# Minibinder variants against a CinA family protein

The target is a CinA family protein from Actinomycetes.

Target sequence: MTRTQDLASRVGASARRSGLTVGTAESLTGGTVATALAAAPQASEWFQGSVVAYSPRVKQDVLGVTPGPVLTERCALEMARGAARLLEVDAAVSATGVGGPDPEEGEPPGTVWVAVVAPAGETCHRLALRGSPAEVVELAAEHALELLLGSLAVEDGFSEE

Starting binder sequence: SDDDDANAFVYVDVYDAETGRAVPPWPTFYAAEGSATLDLDPGDYLILAVYDGEIYAVRVRVR

Predicted starting complex, target first:
């Protein structure tokens, strides 16, 4: 089982325990987060779907992202909010970034913003990933699943230690 | 590999323990540093750390 498959299985188990539904908004990861979640056990019970908003136009028109730079905290948060609204899910994770080899929007390769919206609120993290473009995309998907899992764990309880 | 640590992050999220709501900011730390400092107003918090797919939580009262 790959790292992403293991994380996705754990996301599904957590979502089922809490009775929550999950969706995604992906850019650079191209649907790999959604693929991992859809393959997880009992996915039809908790995974509603994904928007792959690869272009700025799709981010704006489908997810309601405010026009402007897309390699930003604001864009990641707006993507996650848009996905949560559109997919009618309790929790959504988004990823937007640059895999390389060239910089984009003045950001170096490996810059990735990951946002999660969930019942407890919103979180957003900036990652500075190292690797080839393909490795950056794979790592971004793994970290998106980790952060989603963390936010769902809060829904399981505050007594964890 | 010599570069494995470069992609090993600890993600820290802070929640207000009374309301259960997330509290910014969201710091990211290198795993190799071993510790982190958060500047929090007085209050009761749940600190959630995510590392390598593992989730750690502790309740903290800041005075």
């Amino acid at each position: 089982m790959t790292r992403t498959q293991d994380l996705a299985s754990r996301v599904g188990a957590s979502a089922r325990r809490s009775g929550l539904t999950v969706g995604t908004a992906e850019s650079l990861t191209g649907g790999t987060v959604a693929t991992a979640l859809a393959a997880a056990p009992q996915a039809s019970e908790w995974f509603q779907g994904s928007v792959v908003a690869y272009s700025p136009r799709v981010k704006q028109d489908v997810l309601g992202v405010t026009p402007g730079p897309v390699l930003t905290e604001r864009c990641a948060l707006e993507m996650a909010r848009g996905a949560a609204r559109l997919l009618e899910v309790d929790a959504a994770v988004s990823a937007t970034g640059v895999g390389g080899p060239d910089p984009e929007e003045g950001e170096p390769p490996g810059t990735v913003w990951v946002a999660v919206v969930a019942p407890a609120g919103e979180t957003c993290h900036r990652l500075a990933l190292r690797g080839s473009p393909a490795e950056v995309v794979e790592l971004a998907a793994e970290h998106a699943l980790e952060l989603l899992l963390g936010s769902l764990a809060v829904e399981d309880g505050f007594s964890e230690e | 590999s010599d570069d494995d640590d470069a992609n090993a992050f600890v993600y820290v999220d802070v929640y207000d323990a009374e309301t259960g709501r997330a509290v910014p900011p969201w710091p990211t730390f290198y795993a190799a540093e071993g510790s982190a400092t958060l500047d929090l107003d007085p209050g009761d918090y749940l600190i959630l750390a995510v590392y390598d797919g593992e989730i750690y939580a502790v309740r903290v009262r800041v005075r």

All structures and binding effects described here come from computation, not from measurement.

## The first two strands and their connecting loop

The first mutant combines V12Q and Y15M in binder strand 1, where Val12 grazes target His125 and Tyr15 rests against target Ala120 and Val154. Computed binding drops sharply. No reliable bound arrangement emerges, so contacts cannot explain the loss, and the starting binder remains the parent sequence.

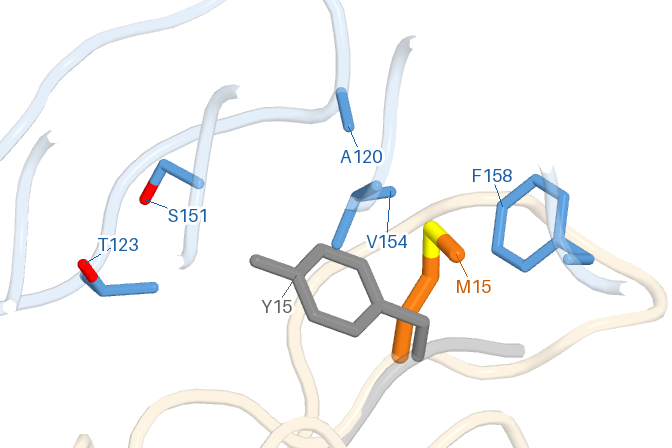
Y15M overlaid on the parent's pose near target Ala120 and Val154, with the old side chain gray, the new one orange and target residues blue. Only one of the repeated predictions is pictured each time, with dashes for its possible hydrogen bonds; some don't hold up in repeat predictions, and the text doesn't count them.

V12R and Y15F change the same two positions. This mutant is also expected to be a much weaker binder, and its placement is uncertain. Both mutants make position 12 polar, which may disturb the strand, but neither isolates that edit.

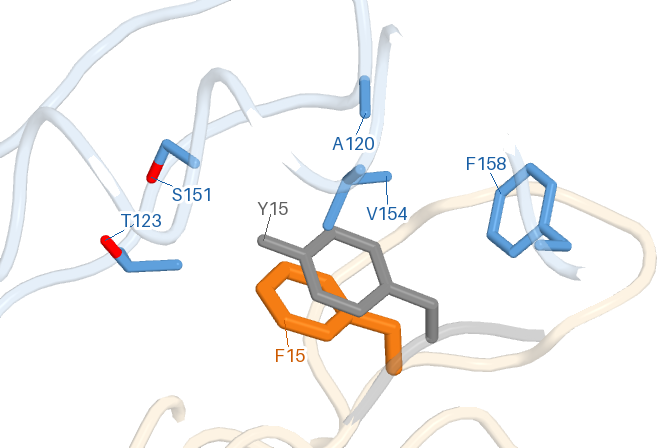
Y15F overlaid on the parent's pose near target Ala120 and Val154.

P27V replaces a strand 2 proline that only brushes target His125. Computed binding goes up greatly, and the edit enters the parent sequence. The Val27 backbone hydrogen-bonds to target His125. Proline lacks a backbone NH, so replacing it probably lets this strand pair with the target's.

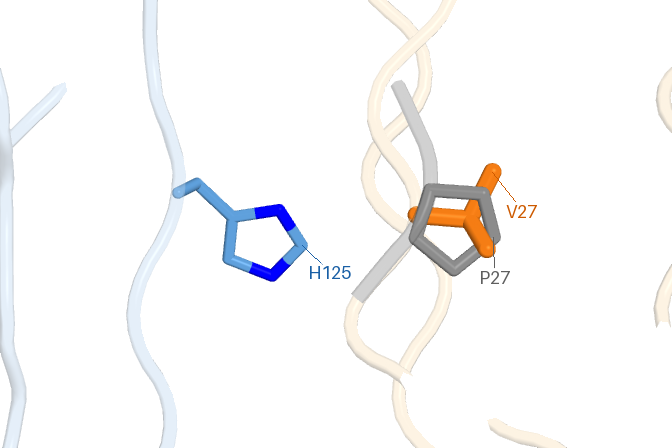
P27V beside target His125.

F9L and W26L replace two aromatics: Phe9 lies against target Ala128, Leu129 and His143, while loop residue Trp26 covers target Glu73, Leu77 and Glu122 through Cys124, hydrogen-bonding to the Glu122 backbone. A much weaker binder is expected. Leu9 retains target His143, but Leu26 scarcely reaches the surface, suggesting that leucine is too small there.

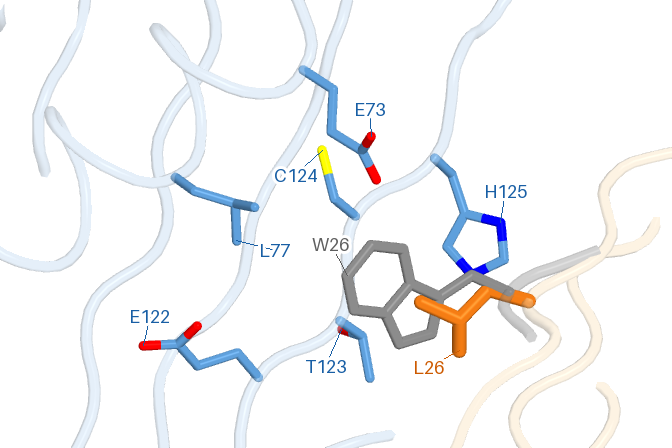
W26L near target Glu73, Leu77 and Glu122 through His125.

Y11H alters a strand 1 tyrosine that contacts target His125, Leu127, His143 and Leu147 and hydrogen-bonds to His143. Computed binding is essentially unchanged, and the parent sequence stays. His11 preserves the hydrogen bond and the packing with target His143 and Leu147, which apparently suffices.

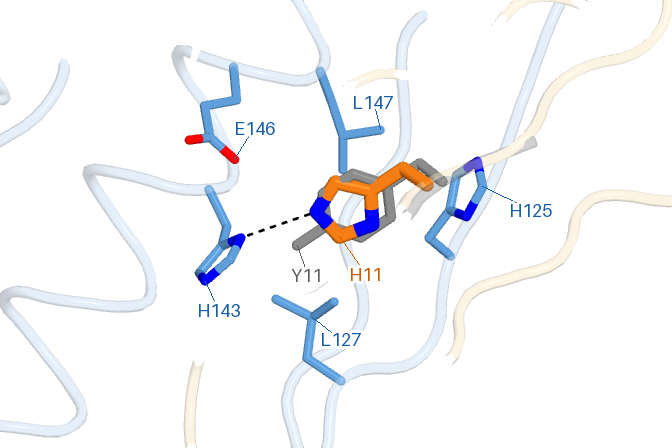
Y11H among target His125, Leu127, His143 and Leu147.

Y11F and W26P change that tyrosine together with the tryptophan over target Glu122 through Cys124. Computed binding goes down. Phe11 keeps the packing without the hydrogen bond, whereas Pro26 meets only target His125. Losing the broad indole is a plausible cause, though the edits are not separated.

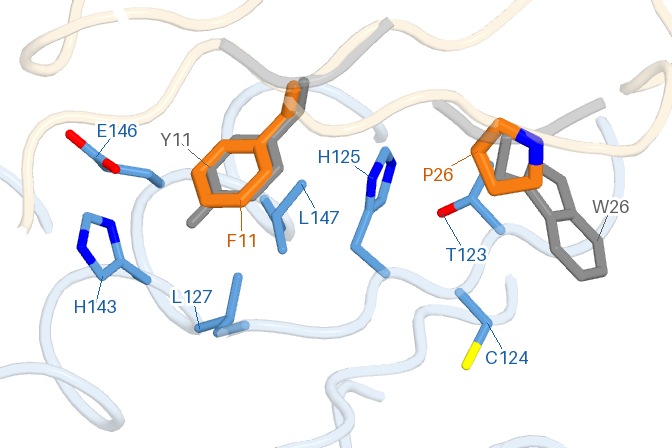
Y11F and W26P with target Cys124, His125, His143 and Leu147.

Y15W and R21I edit two residues flanking target Ala120, with the loop's Arg21 also hydrogen-bonding to the target Pro119 backbone. The mutant is expected to bind far more weakly. Trp15 adds a contact with target Thr123, but Ile21 loses the hydrogen bond and most of its packing. Either the lost bond or the bulkier ring could be responsible.

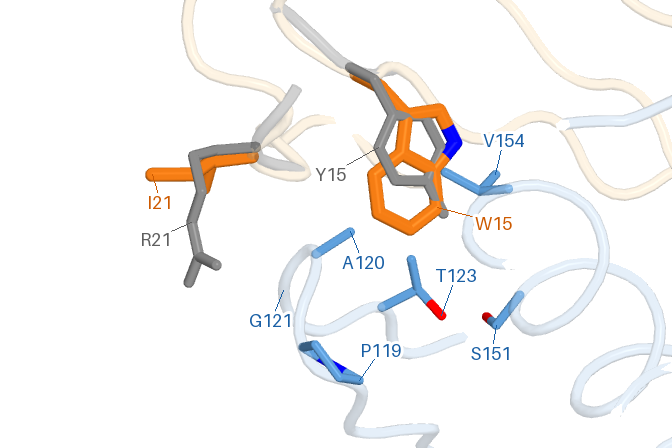
Y15W and R21I near target Pro119, Ala120, Thr123 and Val154.

## Binder strands 3 and 4, Asp13 and Trp26

Y51K replaces a strand 3 tyrosine that skims target Glu146, and A57H a strand 4 alanine touching target Phe158. Computed binding rises sharply, and both edits join P27V in the parent sequence. Lys51 remains peripheral, while His57 keeps target Phe158 and hydrogen-bonds to target Glu161. That added reach may explain the gain, although Lys51 could contribute.

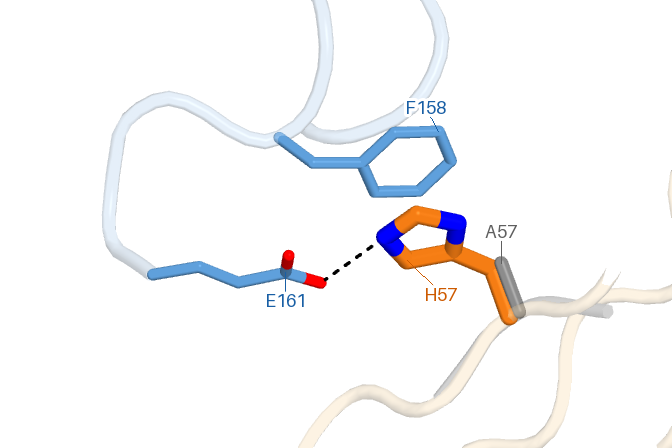
A57H beside target Phe158 and Glu161.

D13L removes a strand 1 aspartate that sits against target Thr123 and hydrogen-bonds to target His125. The expected result is a much weaker binder. Leu13 still touches the threonine but its side chain cannot hydrogen-bond, so this site seems to need a polar partner.

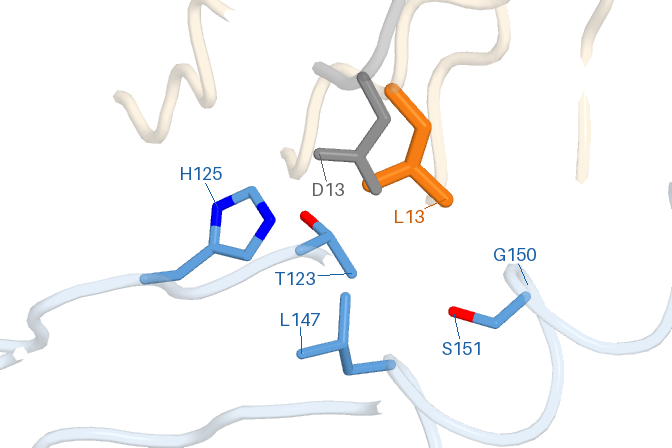
D13L near target Thr123 and His125.

I55L and H57M both alter strand 4, where Ile55 spans target Leu149, Gly150, Ala153 and Phe158, and His57 meets target Phe158 and Glu161. Computed binding falls steeply. Leu55 makes only glancing contact, and Met57 shifts to target Val154 without a hydrogen bond. Isoleucine's branching may suit this helix better, but both positions lose contacts.

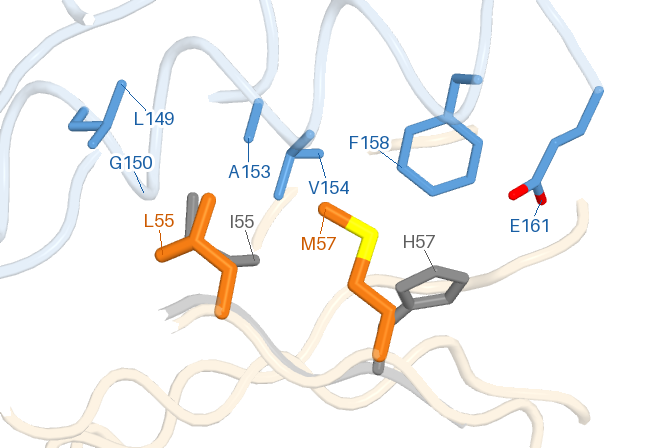
I55L and H57M along target Leu149, Ala153, Phe158 and Glu161.

W26F and H57F replace the binder's hydrogen-bonding rings at target Glu122 and Glu161, respectively. This mutant is expected to be a weaker binder. Phe26 no longer reaches target Glu73 or Leu77, and Phe57 moves to target Ala153, Val154 and Gly157. Both hydrogen bonds disappear, suggesting that aromatic packing alone is insufficient.

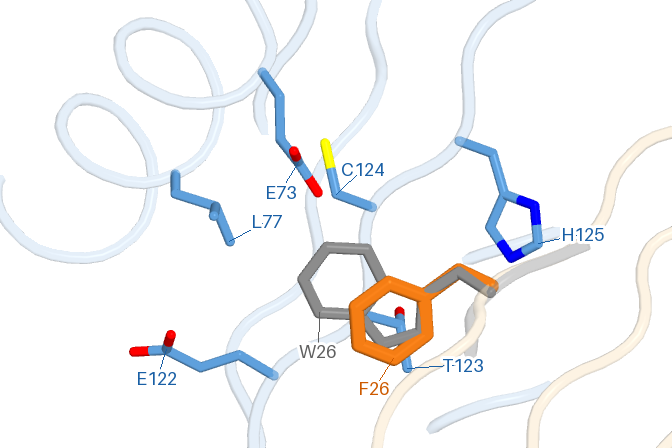
W26F near target Glu73, Leu77 and Glu122.

G53Y changes a loop glycine whose backbone hydrogen-bonds to target Arg10 and Glu146, while H57V removes the histidine at target Phe158 and Glu161. Computed binding goes far down. Tyr53 adds contacts with target Arg3, Leu7 and Glu142, but Val57 finds no lasting partner. The lost histidine, or strain in a loop suited to glycine, may outweigh those additions.

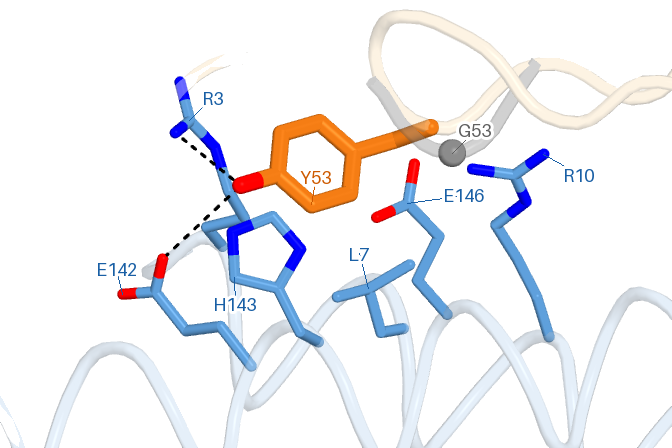
G53Y among target Arg3, Leu7, Arg10, Glu142 and Glu146.

## The target surface from His143 to Val154

F9L and Y11F now come together, editing the strand 1 rings that share target His143. Computed binding goes up, and the parent sequence takes both edits. Leu9 settles against target Leu127 and His143, while Phe11 keeps the tyrosine's packing partners. The pair may fit this largely nonpolar patch better. Each edit previously accompanied a Trp26 replacement, which points to the missing tryptophan in those losses, although the parent sequence has since changed.

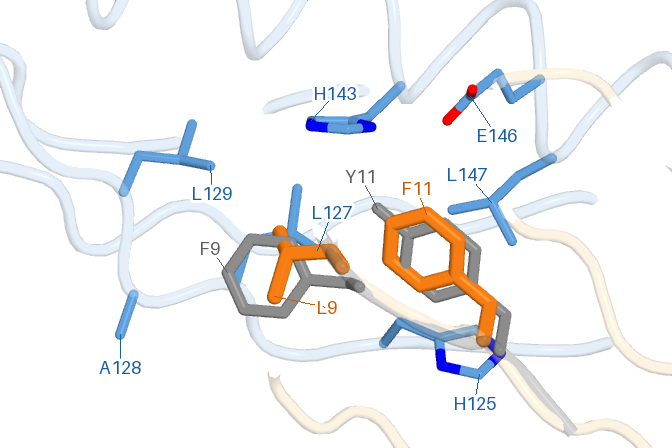
F9L and Y11F against target Leu127, His143 and Leu147.

F11E replaces the ring nestled among target His125, Leu127, His143 and Leu147. A far weaker binder is expected, and no dependable complex is predicted. Burying a carboxylate beside leucines is probably costly where tyrosine, histidine and phenylalanine all fit.

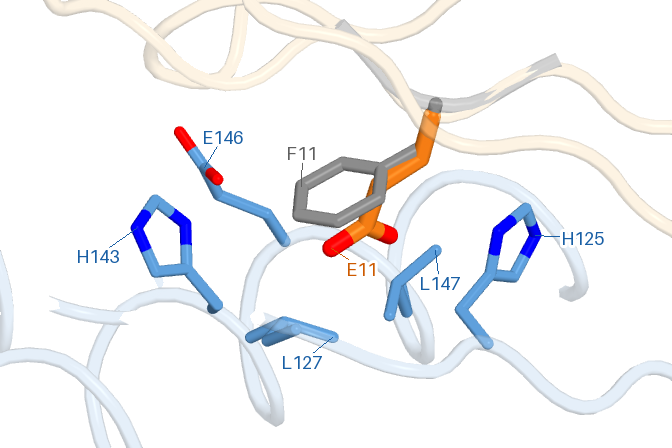
F11E overlaid on the parent's pose near target Leu127, His143 and Leu147.

L9S shortens the leucine on target Leu127 and His143, and V27L changes the valine whose backbone bonds to target His125. Computed binding declines. Leu27 keeps that bond, whereas Ser9 hardly touches the target, so lost packing at position 9 is the likelier cause.

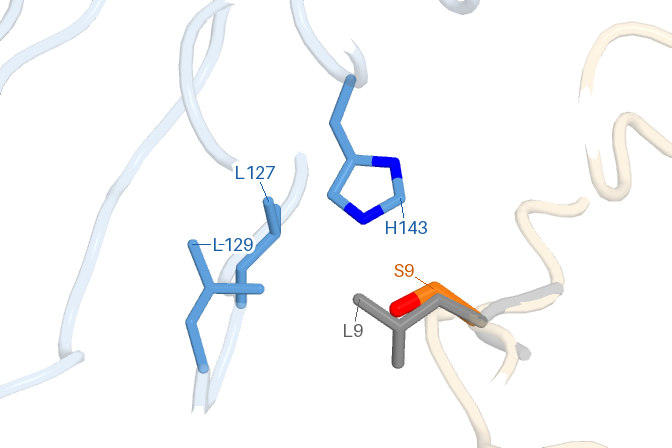
L9S near target Leu127 and His143.

D52A removes a loop carboxylate close to the like-charged target Glu146, at a position whose backbone bonds to that glutamate and to target Arg3. Computed binding holds about level, so Asp52 stays. Ala52 keeps only the bond to the arginine; reduced repulsion may offset the lost one.

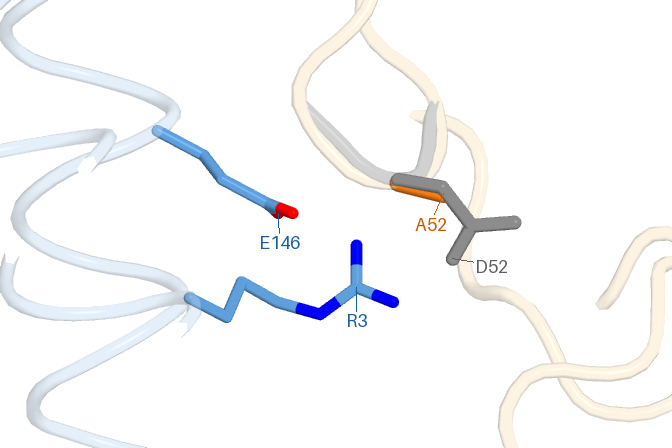
D52A beside target Arg3 and Glu146.

L9E puts a charge where leucine contacts target Leu127 and His143. This mutant is expected to be a much weaker binder. Glu9 only skirts the surface, consistent with a preference for hydrophobic side chains here.

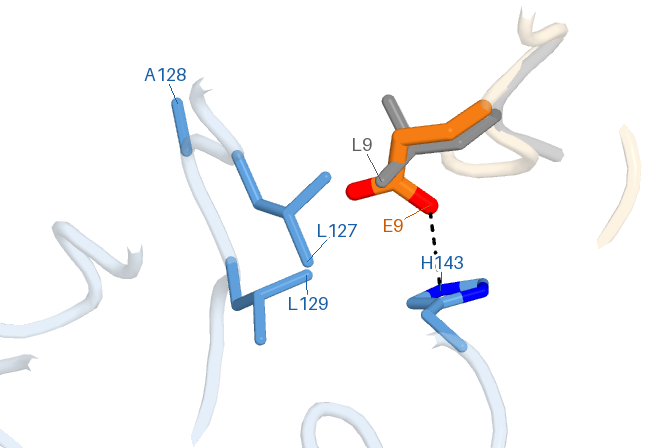
L9E near target Leu127, Leu129 and His143.

Y15F and L48A edit two residues that share target Val154, with Leu48 in strand 3 also covering target Gly150 and Phe158. Computed binding drops heavily. Phe15 keeps its packing, but Ala48 loses touch, and binder Ile55 and His57 slip off target Phe158. A gap in this hydrophobic cluster is plausible, although the missing tyrosine hydroxyl may also matter.

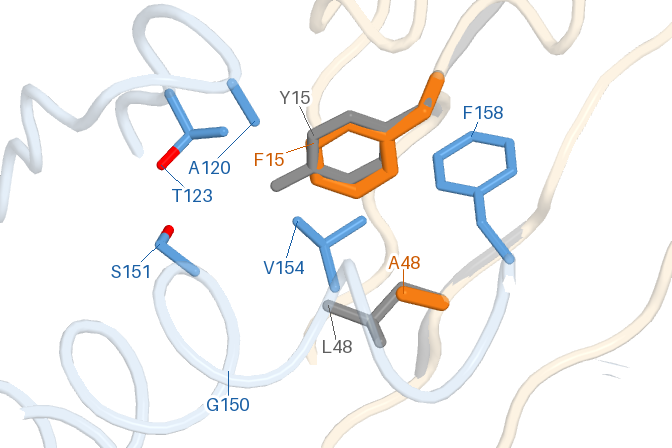
Y15F and L48A near target Ala120, Gly150, Val154 and Phe158.

## The whole interface

The best design carries F9L, Y11F, P27V, Y51K and A57H, and is expected to be a much stronger binder than the starting sequence, with a confidently predicted interface.

Final binder sequence: SDDDDANALVFVDVYDAETGRAVPPWVTFYAAEGSATLDLDPGDYLILAVKDGEIYHVRVRVR

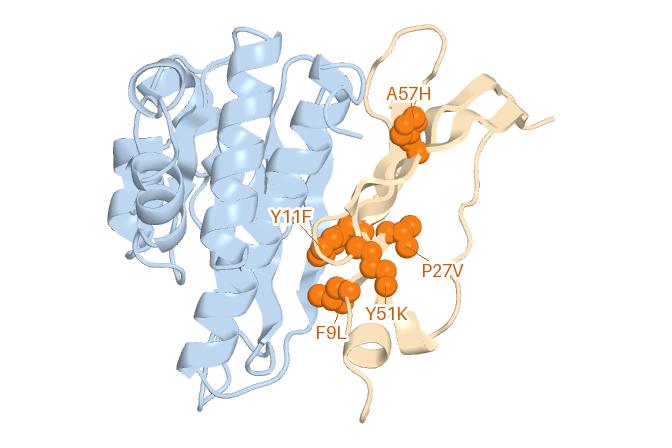
The final complex, with the target pale blue, the binder pale orange and side chains that differ from the start as orange spheres.

The predictions favor a binder that hydrogen-bonds along the target strand around His125 and packs against the neighboring helix. On the binder, that means a hydrophobic residue at 9, a ring at 11, aspartate at 13 and an available backbone NH at 27.

Evidence from paired edits also favors binder Trp26 for its broad coverage, Tyr15 and Arg21 around target Ala120, and Leu48 and Ile55 over target Gly150. Binder Lys51 and His57 are favored together, although the final model shows His57 touching target Phe158 without the bond to Glu161.

The predictions disfavor glutamate at binder positions 9 and 11, leucine at 13 and proline at 27. With less certainty, they argue against polar residues at 12, smaller side chains at 26 or 48, and bulk at 53.